# Fitting a nanobody to a phage gp6-like head-tail connector protein

A helical surface that mixes charged side chains with small threonines and a bulky tryptophan poses an awkward chemical problem. A binder must cover the nonpolar patches while finding partners for the polar groups it takes out of water. Here the surface belonged to a phage gp6-like head-tail connector protein from Candidatus Falkowbacteria bacterium, and the binder was a 120-residue nanobody.

Target sequence: MGTYISQSDVENVFGEDNVLVWSDLDASDSVDATRIATGIATAEEDVENRFRDGDYAIPFSSALSTIKDWCAKLAGLWLYECRPKRDSDTDDEYYAKMREQVDVDIDAYTSGQRRLNLTRADSGSPRAPVVV

Starting nanobody: QVQLQESGGGLVQAGGSLRLSCAASGSIFNIIYMGWYRQAPGKQRELVAAIFSNGLIIYANSVKGRFTISRDNAANTVYLQMNSLKPEDTAVYYCNVYKIGDRGRYEEYWGQGTQVTVSS

Predicted structure:
């Protein structure tokens, strides 16, 4: 179980069969929940690092659907990109495009072009006005 | 390109201790994770312990309380202190690392492995 997402969130995006196969280092035909949890933790830290020292408190104050979507996609991309080498790589272009779309979406929020409804980085103070 | 140099394996009596080391070199910025897997003959690789750059630590249940993972960030080196070793800990231990590559893709690197043998 991650901070923002769970294994089922990743499976909802990529399908249970893909998540099973990509997590399975030794072709055991069984899901590796520990490796999936590792991928989730990696993806969540990746998203947090992109926002660190910016406008928002880290950890994020809530698991908005936008945050969950980014984390689920990046966790599944971790599983795919780090999967044991197999005979097929027919989906590489599809997943590269997904990564590009996720990166562009995140950049819109880190650049300030779009805003998340989340606690600001200085919210630990009862009042955190910016003096102009 | 990340290179991993493992050390510290060997033969030890049950109840003994070993300390594994893994030093990462090469393109080592953006490492998110350093950790250890192990594989006994005829068995699947299993995660033993991992440490993330944000301080999160994961242990397999079979090693909790006996093994301690730590990381030297300046040296990009991860350590696994293995105490109270049991014959069932006998395996090849592999260091592995996850990083974010230059194009944003996740990259995983594996060491060549170091043998740990625990005799009864």
């Amino acid at each position: 179980m991650g901070t923002y997402i769970s294994q089922s969130d990743v499976e909802n995006v990529f399908g249970e069969d893909n998540v099973l196969v990509w997590s399975d280092l030794d072709a055991s035909d069984s899901v590796d929940a520990t490796r999936i949890a590792t991928g989730i933790a990696t993806a969540e830290e990746d998203v947090e690092n992109r926002f660190r020292d910016g406008d928002y408190a880290i950890p994020f104050s809530s698991a908005l659907s936008t945050i969950k979507d980014w984390c689920a996609k990046l966790a599944g991309l971790w599983l795919y990109e780090c999967r044991p080498k197999r005979d097929s790589d027919t989906d590489d272009e599809y997943y590269a495009k997904m990564r590009e779309q996720v990166d562009v979406d995140i950049d819109a929020y880190t650049s300030g072009q779009r805003r998340l409804n989340l606690t600001r980085a200085d919210s630990g103070s009862p009042r955190a006005p910016v003096v102009v | 390109q990340v290179q991993l140099q493992e050390s510290g394996g060997g033969l030890v009596q049950a109840g003994g201790s070993l300390r594994l080391s893994c030093a990462a070199s090469g393109s080592i910025f953006n490492i998110i994770y350093m950790g250890w897997y192990r594989q006994a003959p005829g068995k699947q690789r299993e995660l033993v312990a991992a440490i993330f750059s944000n301080g999160l630590i994961i242990y397999a249940n079979s090693v909790k309380g006996r093994f301690t993972i730590s990381r030297d960030n300046a040296a990009n080196t991860v350590y696994l202190q293995m105490n109270s070793l049991k014959p069932e800990d006998t395996a090849v231990y592999y260091c592995n690392v996850y990083k974010i590559g230059d194009r944003g893709r996740y990259e995983e690197y594996w060491g060549q492995g170091t043998q740990v043998t625990v005799s009864s």

All structures and changes in binding were predicted by computation, and none was checked experimentally. Numbering is sequential along each chain and follows no antibody scheme.

At the start, the binder's CDR1 and CDR2 loops lay along the target helix bearing Thr38, Thr42 and Glu45. CDR3 reached target Asp46, Trp78 and Arg99, while the framework met the target loop around Leu25. Each round applied several replacements to the current lead, the best design up to that point.

## Round 1: F52N, Y98D, E108L

With F52N, Y98D and E108L, predicted affinity fell sharply, and the starting design remained the current lead. Binder Phe52 had covered target Thr38, Ala41 and Thr42, binder Tyr98 had touched target Thr38 and Trp78, and binder Glu108 had formed a salt bridge with target Arg35. The variant could not be placed reliably. Losing that charge pair, or putting a carboxylate beside the tryptophan, may have been costly.

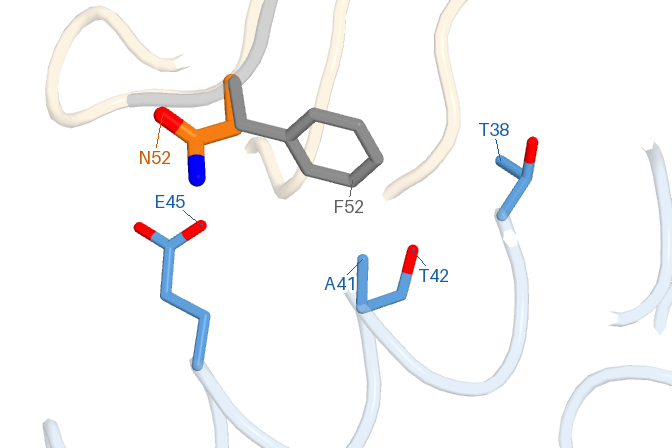
F52N laid onto the earlier pose near target Thr38, Ala41, Thr42 and Glu45, with the old side chain gray, the new one orange and target residues blue. These views use one predicted model apiece and draw its polar contacts as dashes; only those that persist from model to model count as bonds in the text.

## Round 2: F52N, S53G, Y98M

The replacements F52N, S53G and Y98M raised predicted affinity and were carried forward. In CDR2, Asn52 gave up ring packing but hydrogen-bonded to target Glu45, a partner that position 53 lost on becoming glycine. In CDR3, Met98 stayed against target Trp78 and exchanged target Thr38 for Thr42. A flexible thioether may have fitted there more easily than a rigid phenol, though its contribution was not isolated.

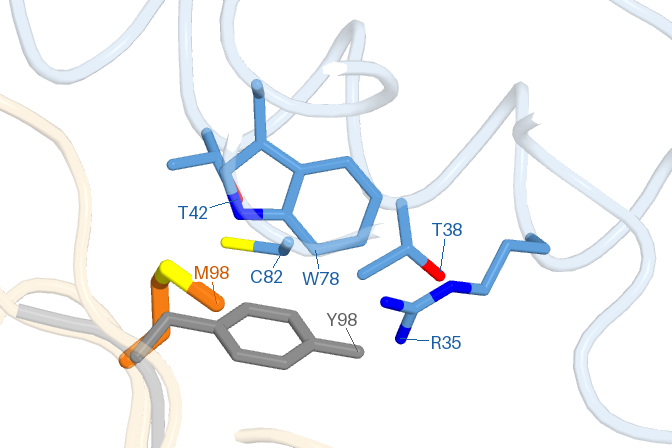
Y98M with target Thr38, Thr42 and Trp78.

## Round 3: N52K, R105E, E108Y

After N52K, R105E and E108Y, predicted affinity fell far below that of the current lead, which was kept. Binder Asn52 had bonded to target Glu45, while binder Arg105 and Glu108 had formed salt bridges with target Glu81 and Arg35, respectively. No trustworthy pose emerged. Charge offered a plausible explanation, since one pair would have become repulsive and the other lost its acid.

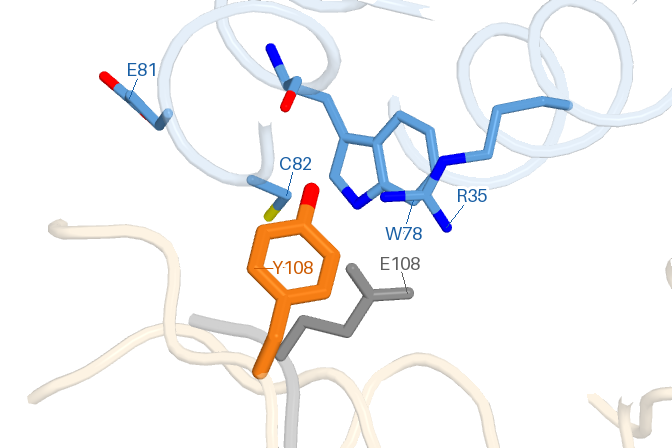
E108Y laid onto the earlier pose, near target Arg35, Trp78 and Cys82.

## Round 4: I28L, N52F

Pairing I28L with N52F made predicted affinity rise, and this variant became the current lead. Binder position 28 had no lasting target contact in either form. The restored Phe52 traded a hydrogen bond to target Glu45 for packing against target Thr38 and Ala41, while the backbone of binder Gly53 picked up the glutamate. Binder Tyr33 also reached target Trp78. The gain plausibly came from covering nonpolar surface while still satisfying the acid.

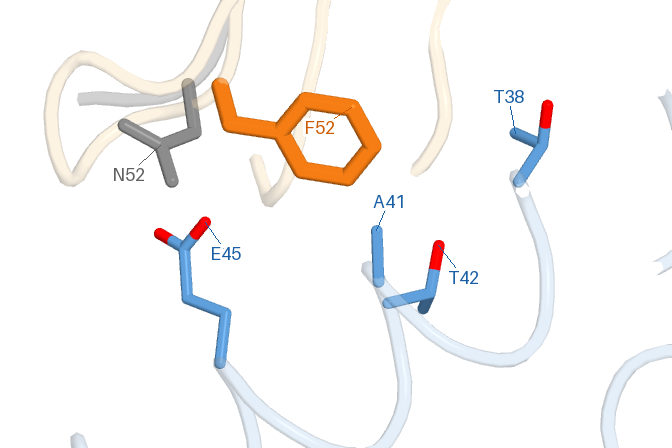
N52F with target Thr38, Ala41 and Glu45.

## Round 5: G53S, L56V, M98Y

G53S, L56V and M98Y brought a large fall in predicted affinity and were discarded. Binder Ser53 maintained a hydrogen bond to target Glu45, and binder position 56 still only grazed target Ala41. Binder Tyr98 kept target Trp78 but lost Thr42. Elsewhere, binder Tyr33 left the tryptophan and binder Arg105 lost its salt bridge. The larger ring at 98 may have disturbed its neighbours.

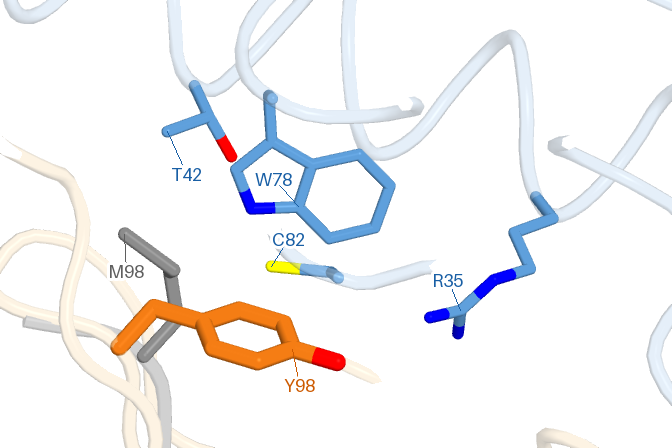
M98Y with target Arg35, Thr42 and Trp78.

## Round 6: G53D, Y106T

When G53D and Y106T were tried, predicted affinity fell steeply, so the current lead stood. Binder Tyr106 had nestled among target Thr42, Asp46, Trp78 and Arg99, hydrogen-bonding to Asp46 and, through its backbone, to target Glu81. The variant's placement was uncertain. Threonine was probably too short to fill that space, and an aspartate at binder position 53 may have repelled target Glu45.

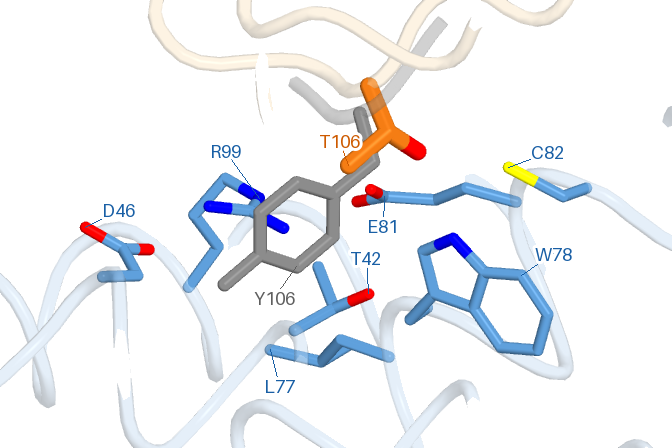
Y106T laid onto the earlier pose, among target Thr42, Asp46, Trp78 and Arg99.

## Round 7: Y33S, F52E, E108I

The combination of Y33S, F52E and E108I lowered predicted affinity greatly and was dropped. Binder Tyr33 and Phe52 had together covered target Thr38, Ala41 and Trp78, and binder Glu108 had paired with target Arg35. There was no dependable model of the new contacts, but losing both rings and a salt bridge presumably removed too much support.

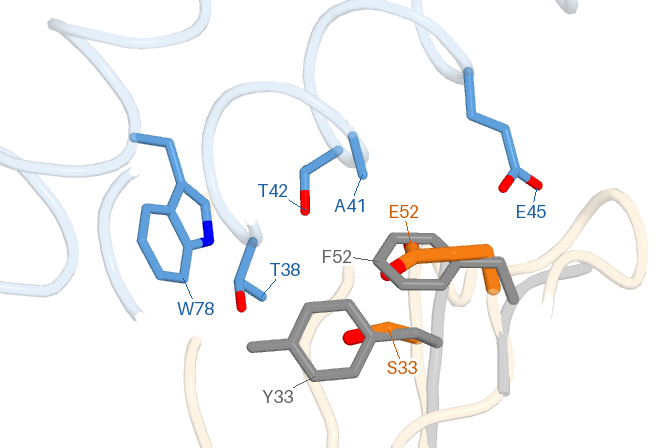
F52E and Y33S laid onto the earlier pose, near target Thr38, Ala41, Glu45 and Trp78.

## Round 8: I31V, M98N, G104Y

With I31V, M98N and G104Y, predicted affinity was essentially unchanged, and the current lead was retained. Binder position 31 still made no steady contact. Binder Asn98 lost target Thr42 but both touched and hydrogen-bonded to target Trp78, suggesting that a compact, neutral polar group could serve there. Binder Tyr104 merely kept glycine's backbone bond to target Arg99, its ring finding no partner.

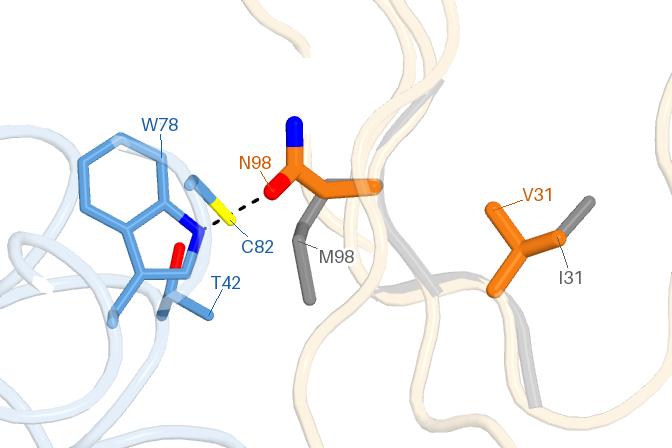
M98N and I31V with target Thr42, Trp78 and Cys82.

## Round 9: F52T, I100N, Y106H

F52T, I100N and Y106H caused predicted affinity to fall heavily, and none was kept. Binder Phe52 had rested on target Thr38 and Ala41, while binder Ile100 and Tyr106 had both met target Asp46. No convincing arrangement was found for the variant. Histidine, although aromatic, may have lacked the reach to reproduce tyrosine's hydrogen bond to that aspartate.

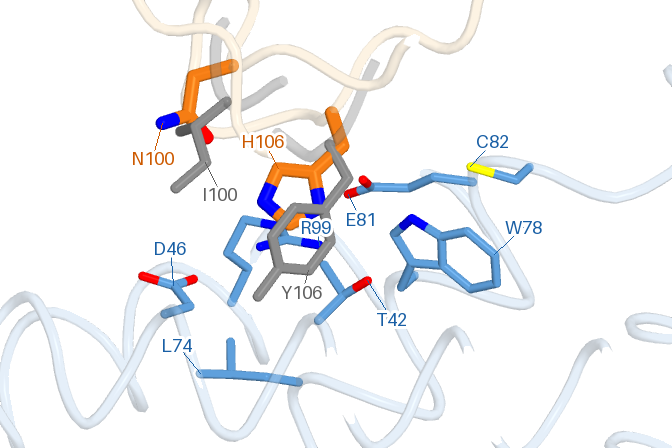
Y106H and I100N with target Thr42, Asp46 and Trp78.

## Round 10: G104E, R105Q, Y106K

Under G104E, R105Q and Y106K, predicted affinity fell a long way, leaving the current lead in place. This stretch of CDR3 had made backbone hydrogen bonds to target Arg99 and Glu81, a salt bridge to Glu81 and ring contacts around target Trp78. Its new contacts could not be established. Glutamine lacked the charge for the salt bridge, and lysine was probably a poor substitute for a flat ring.

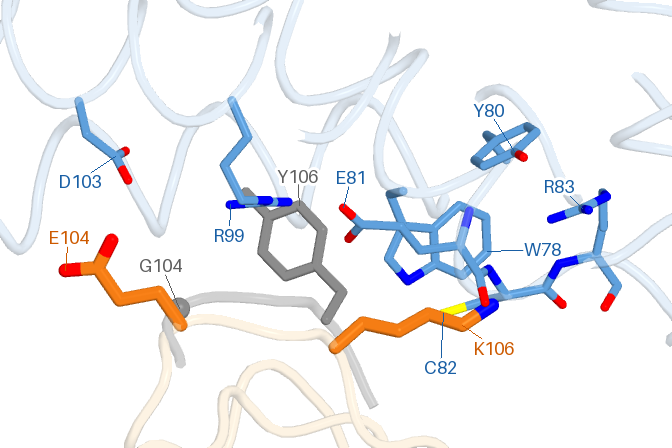
Y106K and G104E laid onto the earlier pose, near target Trp78, Glu81, Arg99 and Asp103.

## Round 11: Y33N, F52Y, G104L

Introducing Y33N, F52Y and G104L produced a steep fall in predicted affinity, and the variant was set aside. Binder Asn33 exchanged packing on target Thr38 and Trp78 for a hydrogen bond to target Thr42. Binder Tyr52 bonded to the backbone of target Thr38, and binder Leu104 touched target Asp103. However, the nanobody shifted, separating its Tyr37 from target Leu25 and its Arg105 from target Glu81. The new contacts apparently did not repay those losses.

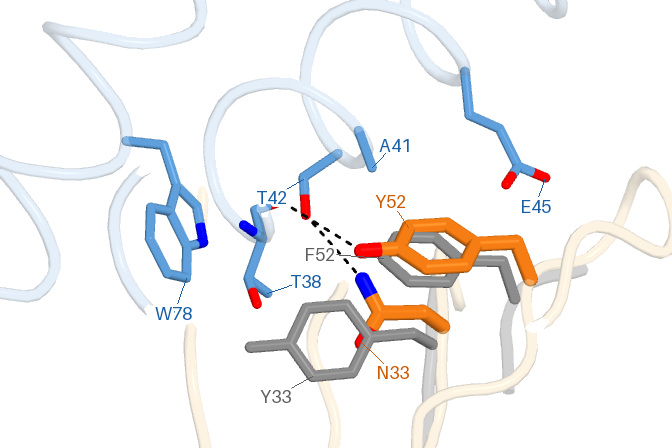
F52Y and Y33N with target Thr38, Thr42 and Trp78.

## Round 12: I32Y, F52Y, N54V

For I32Y, F52Y and N54V, predicted affinity fell far short of the current lead, which stayed. Binder Ile32 had lain against target Thr42 and Glu45, binder Phe52 against target Thr38 and Ala41, and binder Asn54 had offered its backbone to the glutamate. The variant had no well-defined pose. Larger side chains at 32 and 52 may have crowded the helix, or valine may have strained CDR2.

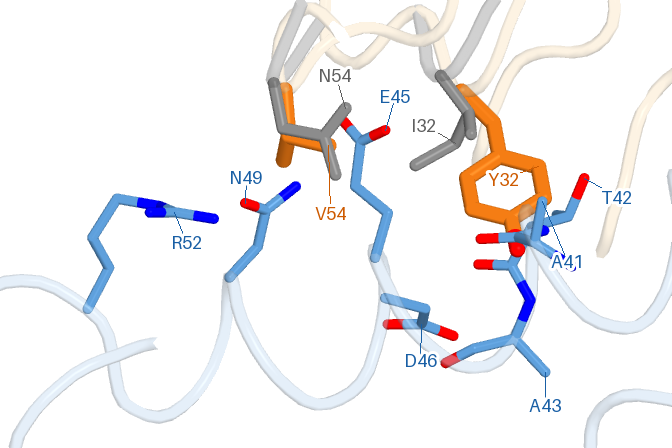
I32Y and N54V laid onto the earlier pose, near target Thr42, Glu45 and Asn49.

## Round 13: G104P, Y106Q

G104P and Y106Q sent predicted affinity sharply down and were not adopted. The complex could not be modelled with confidence. Proline restricts the backbone and lacks an amide hydrogen, so it may have upset the bond between binder Gly104 and target Arg99. Glutamine at binder position 106 could still form hydrogen bonds, but had no ring to lay against target Trp78.

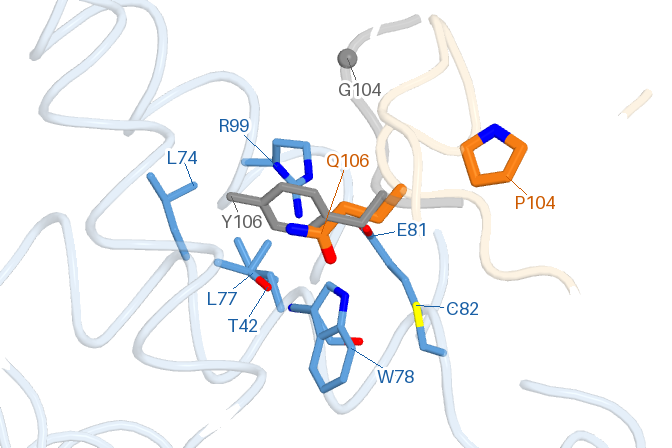
Y106Q and G104P with target Trp78, Glu81 and Arg99.

## Round 14: G53R, M98V, G104R

With G53R, M98V and G104R, predicted affinity rose, and all three entered the current lead. Where glycine had offered only backbone, binder Arg53 formed a salt bridge with target Glu45 and touched target Asn49. Binder Val98 retained contact with target Trp78. Binder Arg104 kept the backbone bond to target Arg99, lay against target Asp103 and paired with target Asp107, although it approached the like charge of target Arg50. Long, positive side chains reaching these acids may explain the gain, but no replacement was tested alone.

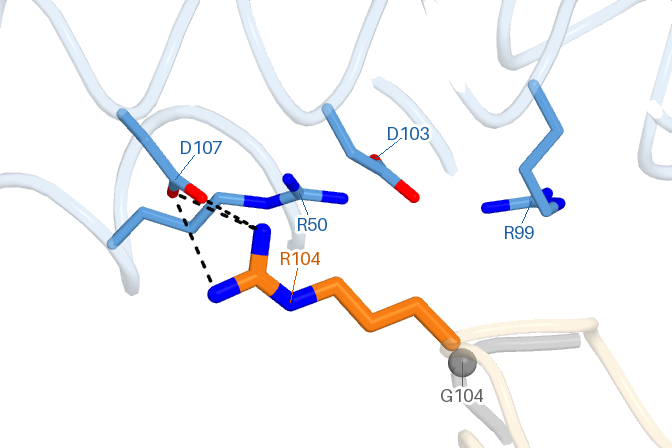
G104R with target Arg50, Arg99, Asp103 and Asp107.

## Round 15: Y33F, R53S, V98N

Y33F, R53S and V98N left predicted affinity about level, so the current lead did not change. Binder Phe33 covered target Thr38 and Trp78 as tyrosine had, suggesting that the hydroxyl was dispensable. Binder Ser53 replaced the salt bridge to target Glu45 with a hydrogen bond, and binder Asn54 regained its backbone bond to that acid. Binder Asn98 added a hydrogen bond to target Trp78. These gains may have offset the lost charge pair.

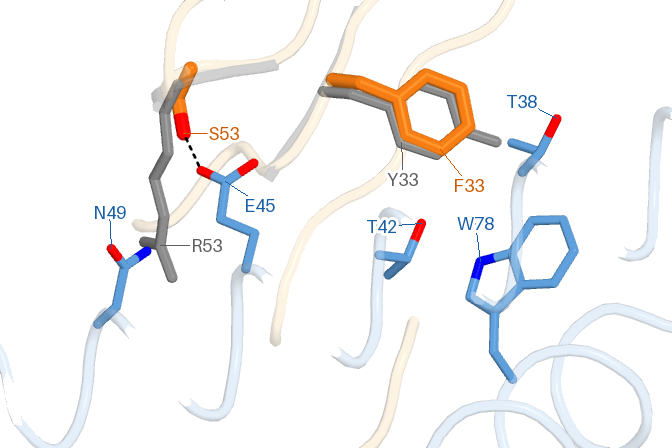
Y33F and R53S with target Thr38, Glu45 and Trp78.

## Round 16: I58V, V98Y, R104Y

Following I58V, V98Y and R104Y, predicted affinity fell greatly, and the current lead was kept. Binder position 58 only brushed the target before and after. Binder Tyr104 hydrogen-bonded to target Asp107, but lost the salt bridge and the backbone bond to target Arg99. The pose moved, and framework contacts with target Leu25 and Ser28 were reduced. As in round 5, binder Tyr98 touched target Trp78 while binder Tyr33 lost it, again suggesting crowding.

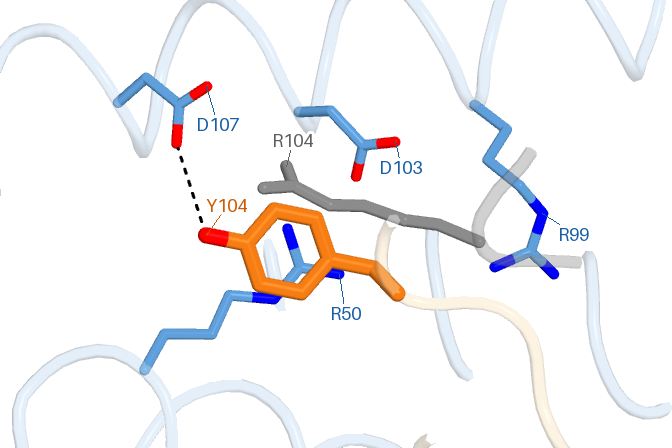
R104Y with target Arg50, Arg99 and Asp107.

## What this target wants from a binder

The best design came from round 14, with predicted affinity far above that of the starting nanobody. Its net replacements were I28L, S53R, Y98V and G104R.

Final sequence: QVQLQESGGGLVQAGGSLRLSCAASGSLFNIIYMGWYRQAPGKQRELVAAIFRNGLIIYANSVKGRFTISRDNAANTVYLQMNSLKPEDTAVYYCNVVKIGDRRRYEEYWGQGTQVTVSS

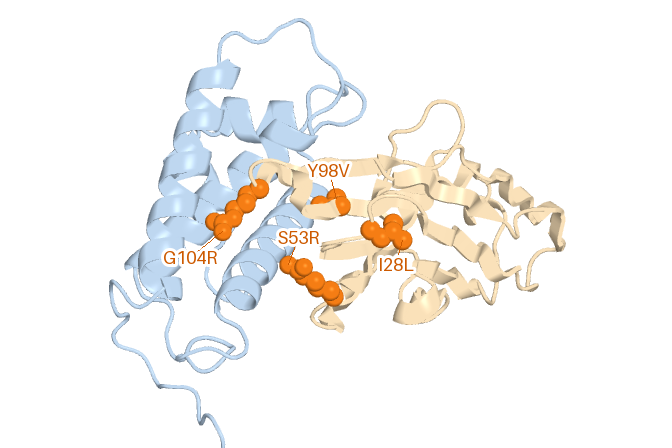
The whole final complex, with the target pale blue, the binder pale orange and side chains that differ from the start as orange spheres.

The predictions favored aromatic binder residues over the target helices: Tyr106 between target Asp46 and Trp78, Phe52 over target Ala41 and Thr42, and tyrosine or phenylalanine at 33. Binder position 98, beside target Trp78, suited a smaller neutral residue such as valine, methionine or asparagine.

Around this core, they favored polar partners for the target's charges. Binder Glu108 paired with target Arg35, binder Arg104 with target Asp107, and binder Arg105 lay against target Glu81. Arginine or serine at binder position 53 served target Glu45. Framework residues Tyr37, Gln44, Arg45 and Trp110 held the target loop from Leu25 to Ser28, but were never varied.

The predictions disfavored every variant that replaced binder Tyr106, Arg105 or Glu108, introduced tyrosine at 52 or 98, or added an acidic side chain. Because replacements always came in groups, these preferences remained inferences from combinations, and whether any of the designs really binds is unknown.